Interviewer: What surface of the target does this minibinder cover?

Designer: The target is a PIN domain-containing protein from Bacteroidota. The binder covers a hydrophobic patch, the strands beside it and an acidic loop. All structures and binding outcomes here are computed predictions, not measurements.

Interviewer: The target sequence is: MGVIFDTNILIAIVRAGDQSGILKYLNPVNSKVYISIVSEGEIKSLALQNKWGSNRINALERLLNQITIIDITNVGINTYSEIDSYSQLRNPSFKKYPFTTPRNMGKNDLWIASLAALLGLELVTADSDFDHLHDVFCDVKRIDQREFLPFFIKN

The starting binder, our first parent sequence, is: MRRRKAKDEVTLDMLLFIETLDPDDPAVRELRRAAERAQRDPTEANLAEFKARFRDVYLAVLAREGRRRRR

Modelled complex:
């Protein structure tokens, strides 16, 4: 079983003072780690916007060298459409939903979820925006952001 | 009524992708057999094997087409 991190998990790892500690917390069984190419795009944009220094850029590069970046392709289009229409409570293949309020997921989040579903990856996130997908499209491991605090203690 | 769990399905996207591949490739043959087994007998073990083989073949195809990540 592999895991896919969402963009905010990836950012948390790069910003952590204890990168190996937060990685053990997020991935205690040491599964193979994946991210979507959309998350690579997002974090590199953030690095430019926030003018990250060389230490943080080096941390990002070290992290990206340890993980597999998955390209999006047309193979995921139907999965994307299924997840989006399901999230909005308008997928005719579903007669019963485990949630009641339509959700308009962000487009990059839809692609991350689509890869998790397509490739059978556990989606690791701190964001409740993926909760409705759990045990329906993929397994979602939702991390409480408050548990990241020990890894951000400054040295 | 049992709620649909798409995660437990051999999906149309997966089958369409498999149809684009070389049927004489041994990895593709094993993937097809895993898909058939999971469709016929959708146990957790059979679905897990199918998903793992599908992932491996998918990533191998991307690597041949110009991998973004290099070591």
């Amino acid at each position: 079983m592999g895991v896919i991190f969402d963009t905010n998990i990836l950012i948390a790892i790069v910003r952590a003072g204890d990168q190996s500690g937060i990685l053990k917390y997020l991935n205690p069984v040491n599964s193979k780690v994946y991210i979507s190419i959309v998350s690579e795009g997002e974090i590199k944009s953030l690095a430019l916007q926030n003018k990250w220094g060389s230490n943080r850029i080096n941390a990002l590069e070290r992290l990206l060298n340890q993980i597999t970046i998955i390209d999006i392709t047309n193979v995921g289009i139907n999965t994307y459409s299924e997840i989006d229409s399901y999230s909005q409570l308008r997928n005719p293949s579903f007669k019963k939903y485990p949630f009641t309020t339509p959700r308009n997921m962000g487009k990059n989040d839809l692609w991350i979820a689509s890869l998790a579903a397509l490739l059978g990856l556990e989606l690791v996130t701190a964001d409740s925006d993926f909760d409705h997908l759990h045990d329906v499209f993929c397994d979602v491991k939702r991390i409480d952001q408050r548990e990241f605090l020990p890894f951000f203690i400054k040295n | 009524m049992r709620r649909r769990k798409a995660k437990d399905e051999v999906t149309l996207d997966m089958l369409l992708f498999i149809e684009t591949l070389d049927p004489d490739d041994p990895a593709v043959r094993e993937l097809r057999r895993a898909a058939e087994r999971a469709q016929r007998d959708p146990t957790e073990a059979n679905l897990a094997e199918f998903k793992a083989r599908f992932r491996d073949v998918y990533l191998a195809v991307l690597a041949r087409e110009g991998r973004r990540r290099r070591r």

What happens with binder mutations Lys5 to Glu and Arg68 to Tyr?

Designer: Lys5, in the leading loop, forms a salt bridge with target Asp135; Arg68, in the tail, has no steady partner. This candidate is predicted to bind worse, with no reliable pose. Glu5 may repel the acidic loop.

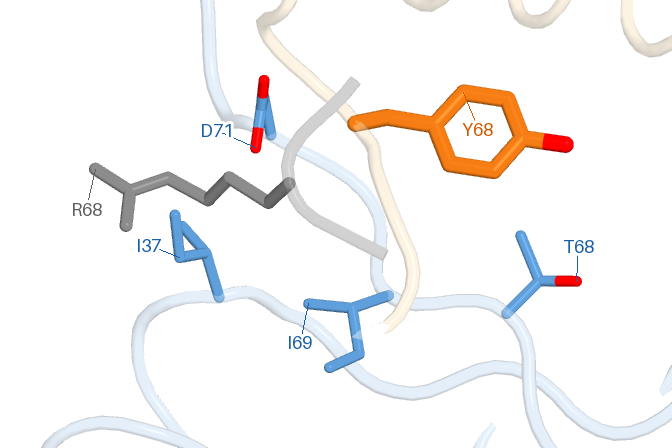
Arg68 to Tyr near target Thr68 and Asp71, with the old side chain gray, the new orange and target residues blue. Here and below, any dashes link polar atoms that lie close in one sampled model; a bond that most other predictions lack is treated as absent in the text.

Interviewer: And Lys5 to Tyr with Arg71 to Asn?

Designer: Lys5 has that salt bridge, while Arg71 is free. The pair is predicted to be harmless. In a shifted pose, Tyr5 meets target Val136 and Phe137, perhaps compensating for the lost bridge.

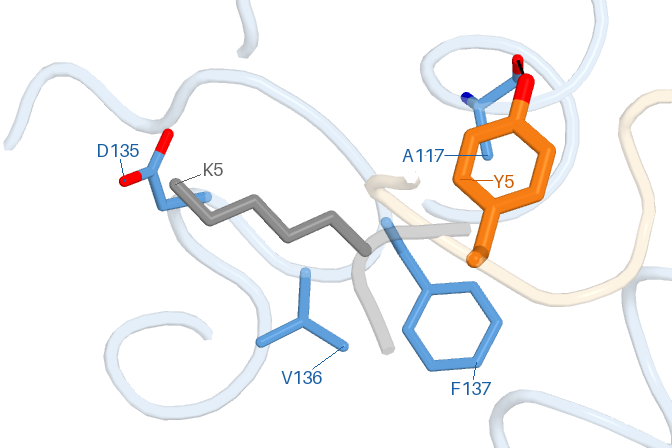
Lys5 to Tyr beside target Asp135, Val136 and Phe137.

Interviewer: Leu16 to Pro with Leu59 to Tyr?

Designer: Leu16 makes no lasting contact; Leu59, in the third helix, rests against target Tyr34 and Ile70. A far weaker binder is expected, without a dependable pose. Proline may break the first helix, though tyrosine could also crowd the interface.

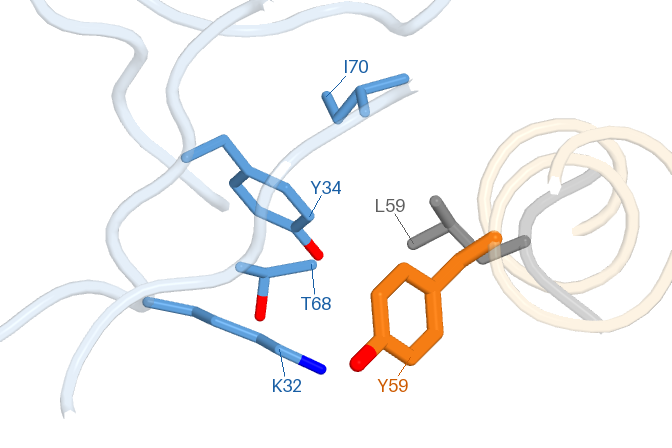
Leu59 to Tyr near target Tyr34 and Ile70.

Interviewer: What about Arg67 to Glu and Arg68 to Glu?

Designer: Only Arg67 reaches the target, grazing its Thr68. Predicted binding is about unchanged. Neither glutamate finds a partner, and there was probably little to lose.

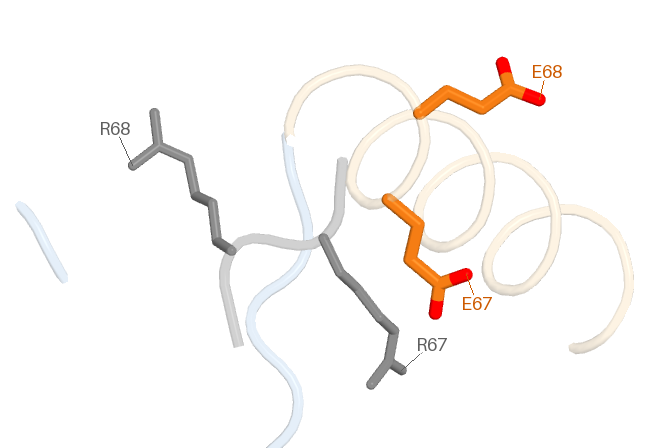
Arg67 to Glu and Arg68 to Glu, with no target residue nearby.

Interviewer: Asp13 to Ile with Arg69 to Phe?

Designer: Asp13, in the first helix, hydrogen-bonds to target Asn78; Arg69 is unengaged. These mutations are predicted to impair binding greatly. The pose is uncertain, but isoleucine's inability to make that bond may contribute.

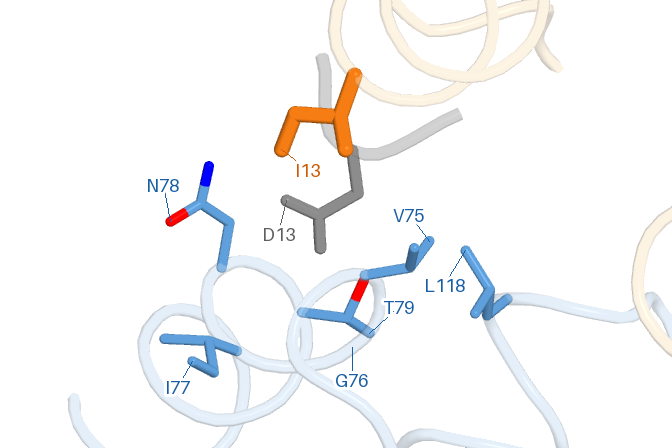
Asp13 to Ile near target Asn78 and Thr79.

Interviewer: Ala6 to Gly and Lys7 to Arg?

Designer: Both original residues bond to the backbone of target Val136, and Lys7 pairs with target Asp135 and Asp139. The change is predicted to be harmless. Both positions disengage as the pose shifts, possibly offset by gains such as binder Arg64 pairing with target Glu40.

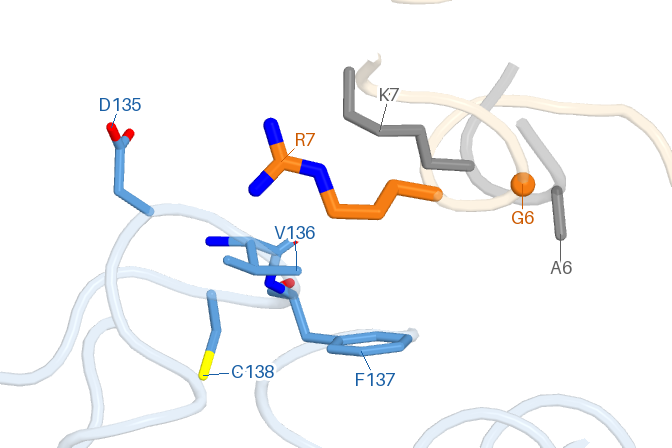
Ala6 to Gly and Lys7 to Arg near target Asp135 and Val136.

Interviewer: How about Phe17 to Ser with Arg70 to Phe?

Designer: Phe17, in the first helix, covers target Val75, while Arg70 has no stable contact. The candidate is predicted to bind worse and cannot be placed confidently. Small, polar serine may leave that valine exposed.

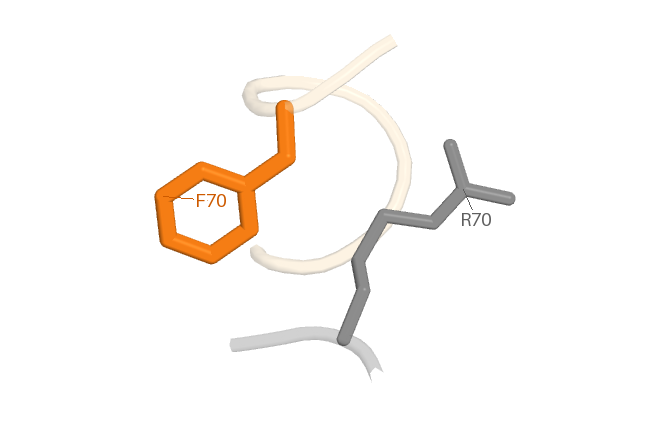
Arg70 to Phe, with no target residue close by.

Interviewer: Ala6 to Met alone?

Designer: Besides its backbone bond, Ala6 touches target Phe137. The mutation is predicted to improve binding and enters the parent sequence. Methionine keeps both contacts and reaches target Thr79 and Glu82, probably filling space that alanine leaves empty.

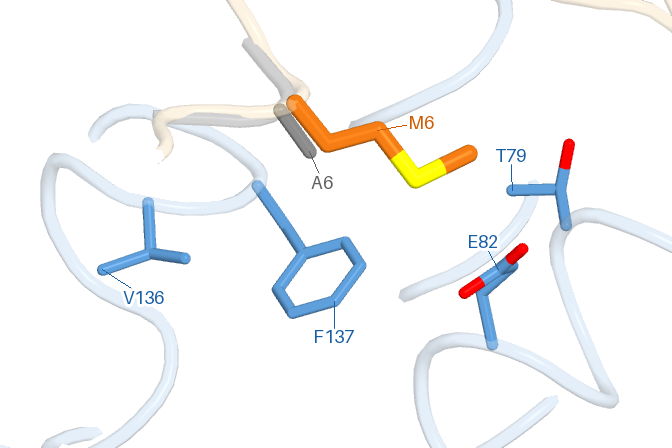
Ala6 to Met among target Thr79, Glu82 and Phe137.

Interviewer: Arg40 to Ala with Arg68 to Leu?

Designer: Neither Arg40, in the second helix, nor Arg68 holds the target. This candidate is expected to be a far stronger binder and becomes the parent sequence. Ala40 stays free, Leu68 lies against target Thr68 and Ile70, and binder Arg67 gains a backbone bond and salt bridge with target Asp71. Leucine may fasten the tail along the strand, though Ala40 could contribute.

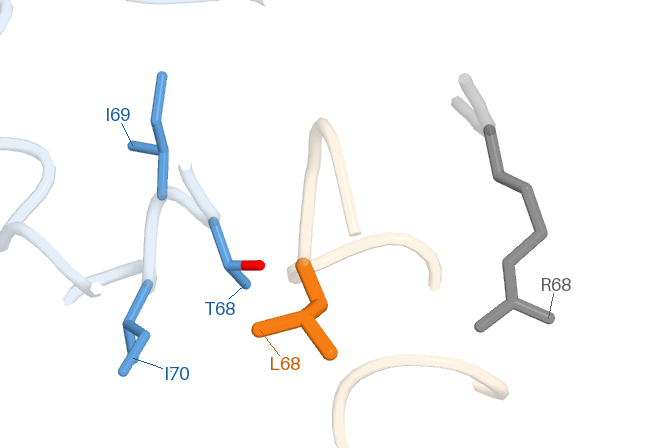
Arg68 to Leu beside target Thr68, Ile69 and Ile70.

Interviewer: Leu16 to Phe and Arg67 to Lys?

Designer: Leu16 brushes target Asn78; Arg67 engages target Asp71, Ile72 and Thr73. Little change in binding is predicted. Phe16 has no partner, and Lys67 loses the salt bridge but keeps the backbone bond, which may matter more.

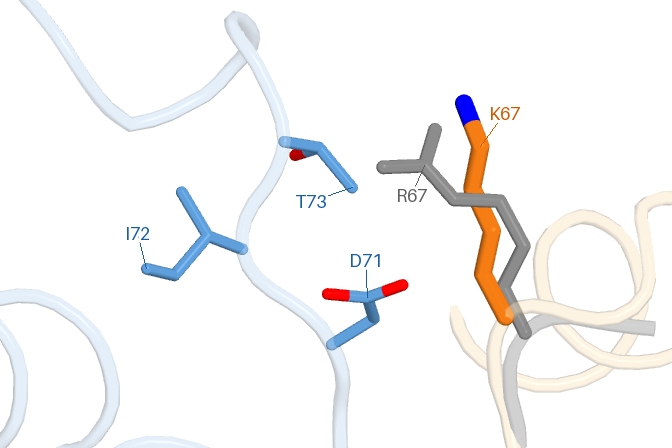
Arg67 to Lys near target Asp71 and Thr73.

Interviewer: Glu19 to Asp with Leu68 to Arg?

Designer: Glu19 is off the interface, and Leu68 sits on target Thr68 and Ile70. The pair is predicted to be very harmful. Neither replacement holds the target, again suggesting that the tail needs a hydrophobic anchor, although Asp19 could also weaken its helix.

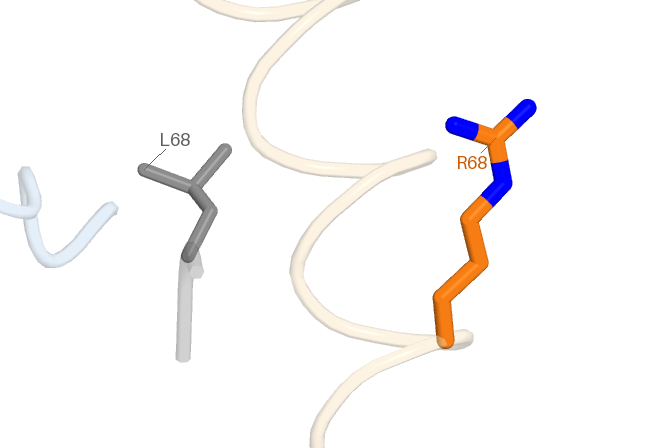
Leu68 to Arg, with no target residue in range.

Interviewer: What about Asp13 to His and Arg70 to Lys?

Designer: Asp13 now bonds to backbone and side chains at target Asn78 and Thr79; Arg70 only skims the surface. Binding is predicted to be worse. His13 retains only target Asn78, and Lys70 approaches target Lys32, so lost bonds or repulsion could be responsible.

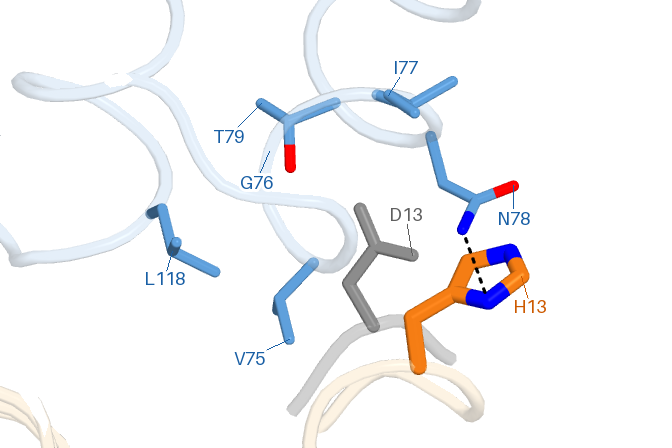
Asp13 to His near target Asn78 and Thr79.

Interviewer: Tyr58 to Gly?

Designer: Tyr58, in the third helix, hydrogen-bonds to target Thr73 and covers target Val75, Leu118 and Leu119. The mutation is predicted to be harmless. Glycine keeps none of this, so the contacts don't explain the result.

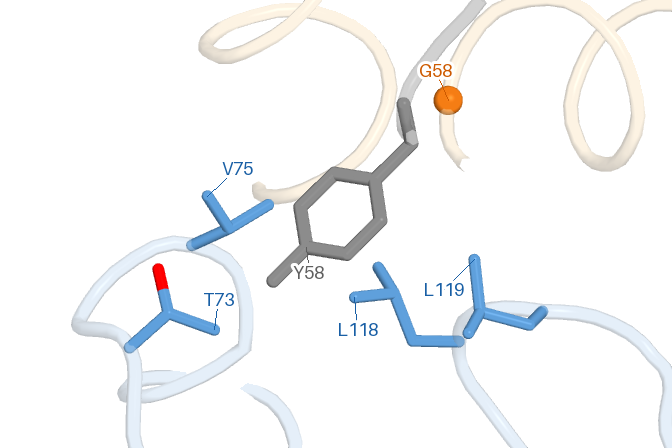
Tyr58 to Gly opposite target Thr73, Val75, Leu118 and Leu119.

Interviewer: And Asp13 to Tyr?

Designer: Asp13 has its hydrogen bonds around target Asn78, at the start of a helix. A weaker binder is expected. Tyrosine touches that asparagine and bonds to target Glu82, but probably cannot replace a small carboxylate accepting bonds from exposed backbone amides.

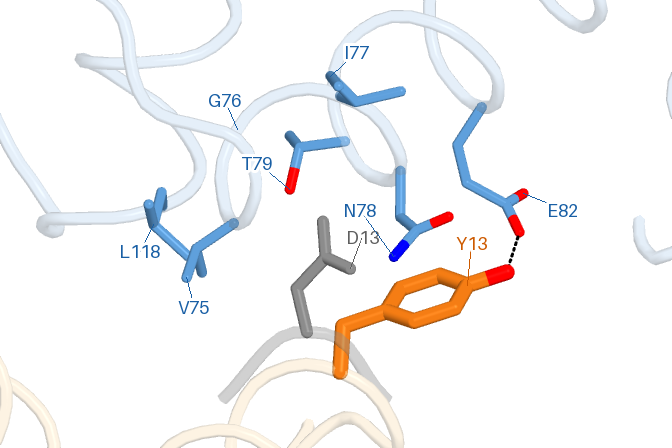
Asp13 to Tyr near target Asn78 and Glu82.

Interviewer: Asp13 to Met with Lys51 to Gly?

Designer: Asp13 holds the same network, while Lys51 grazes target Leu119 and Gly120. The candidate is predicted to bind far worse, with no trustworthy pose. Methionine likely forfeits the hydrogen bonds, and glycine may loosen the third helix.

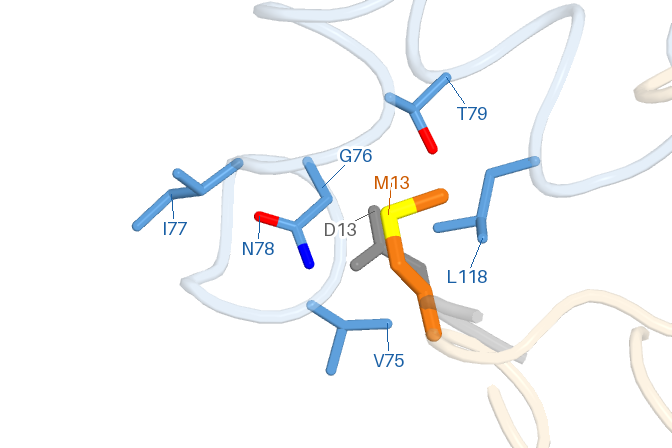
Asp13 to Met near target Asn78 and Thr79.

Interviewer: Arg67 to Pro and Arg69 to Gly?

Designer: Arg67 bonds to target Asp71; Arg69 now pairs with target Glu40 and the backbone of target Ile69. This is predicted to impair binding severely. Pro67 moves to target Leu64 and Asn65, while binder Gly69 and Leu68 lose hold of the strand. Proline lacks an amide hydrogen and glycine is flexible, so either could undo the backbone pairing.

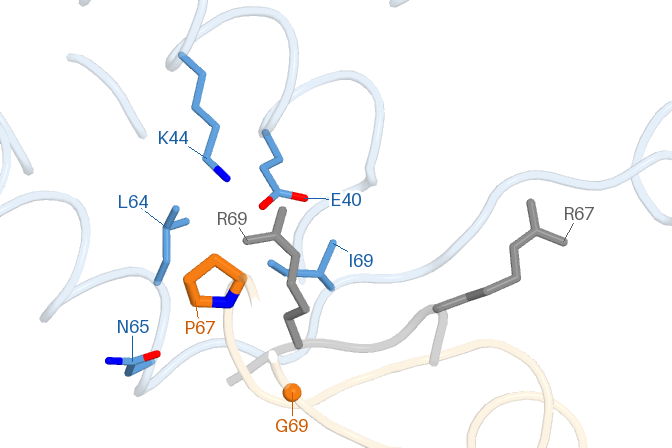
Arg67 to Pro and Arg69 to Gly near target Glu40, Asn65 and Ile69.

Interviewer: How does Lys7 to Leu fare?

Designer: Lys7 bridges to target Asp135 and Asp139. A much weaker binder is expected. Leucine finds no partner, and binder Arg4 loses its contacts too. Positive charge may matter here, since arginine was tolerated, albeit without steady contacts.

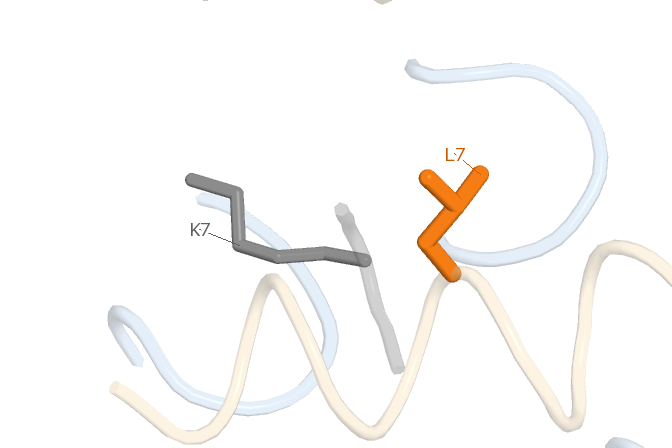
Lys7 to Leu, with no target residue nearby.

Interviewer: Met6 to Tyr with Arg67 to Met?

Designer: Met6 touches target Thr79, Glu82 and Phe137, and Arg67 holds target Asp71. The pair is predicted to be neutral. Tyr6 fills the same site, adding a bond to that threonine, and Met67 keeps the backbone bond, apparently preserving what counts.

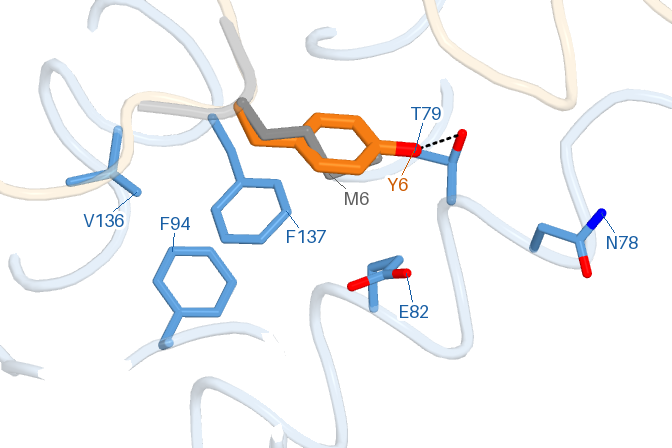
Met6 to Tyr among target Thr79, Glu82 and Phe137.

Interviewer: Met14 to His with Arg67 to Leu?

Designer: Met14, in the first helix, leans on target Leu118, while Arg67 engages target Asp71 through Thr73. The mutations are predicted to be helpful, and both are kept. His14 hydrogen-bonds to the backbone of target Leu118, and Leu67 retains backbone pairing with target Asp71. The new bond may help, but neither mutation is seen alone.

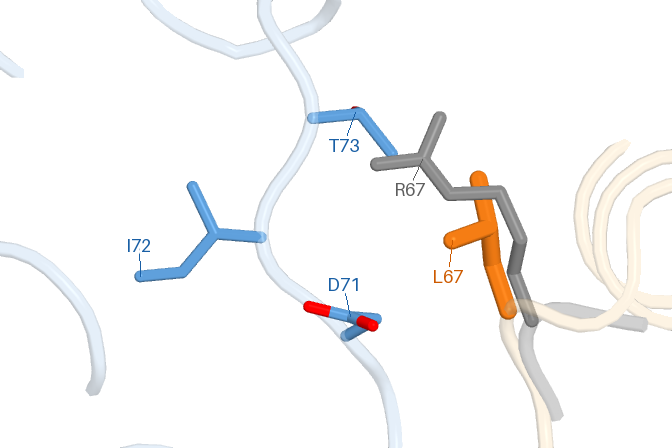
Arg67 to Leu beside target Asp71, Ile72 and Thr73.

Interviewer: Which candidate is best overall?

Designer: That one, predicted to bind far better than the start. It carries Ala6 to Met, Met14 to His, Arg40 to Ala, Arg67 to Leu and Arg68 to Leu: MRRRKMKDEVTLDHLLFIETLDPDDPAVRELRRAAERAQADPTEANLAEFKARFRDVYLAVLAREGLLRRR

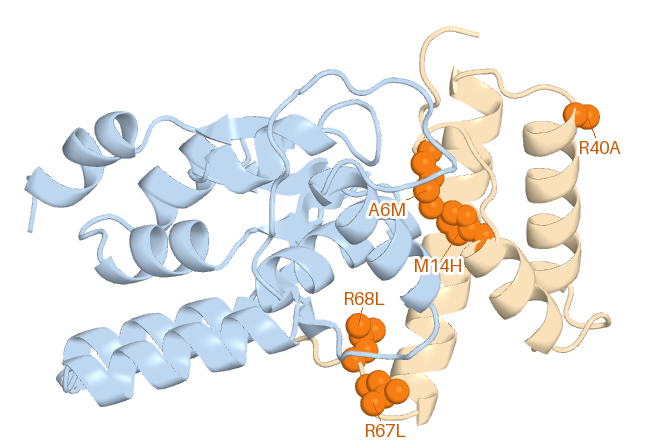
The final complex, with the target pale blue, the binder pale orange and changed side chains as orange spheres.

Interviewer: So what does this target want from a binder?

Designer: The predictions favor a large side chain at binder position 6 against target Phe137, a positive charge at 7 by the acidic loop, and aspartate at 13 against target Asn78 and Thr79. In the tail, on evidence from paired mutations, they favor leucine at 68 and backbone pairing at 67 and 69, with varied side chains tolerated at 67. Binder His14, Phe17, Phe54 and Leu59 cover the hydrophobic surface, where the Tyr58 side chain appears dispensable.

They disfavor replacing Asp13 or putting leucine at 7. Less certainly, they also argue against glutamate at 5, serine at 17, and proline in the first helix or the paired tail.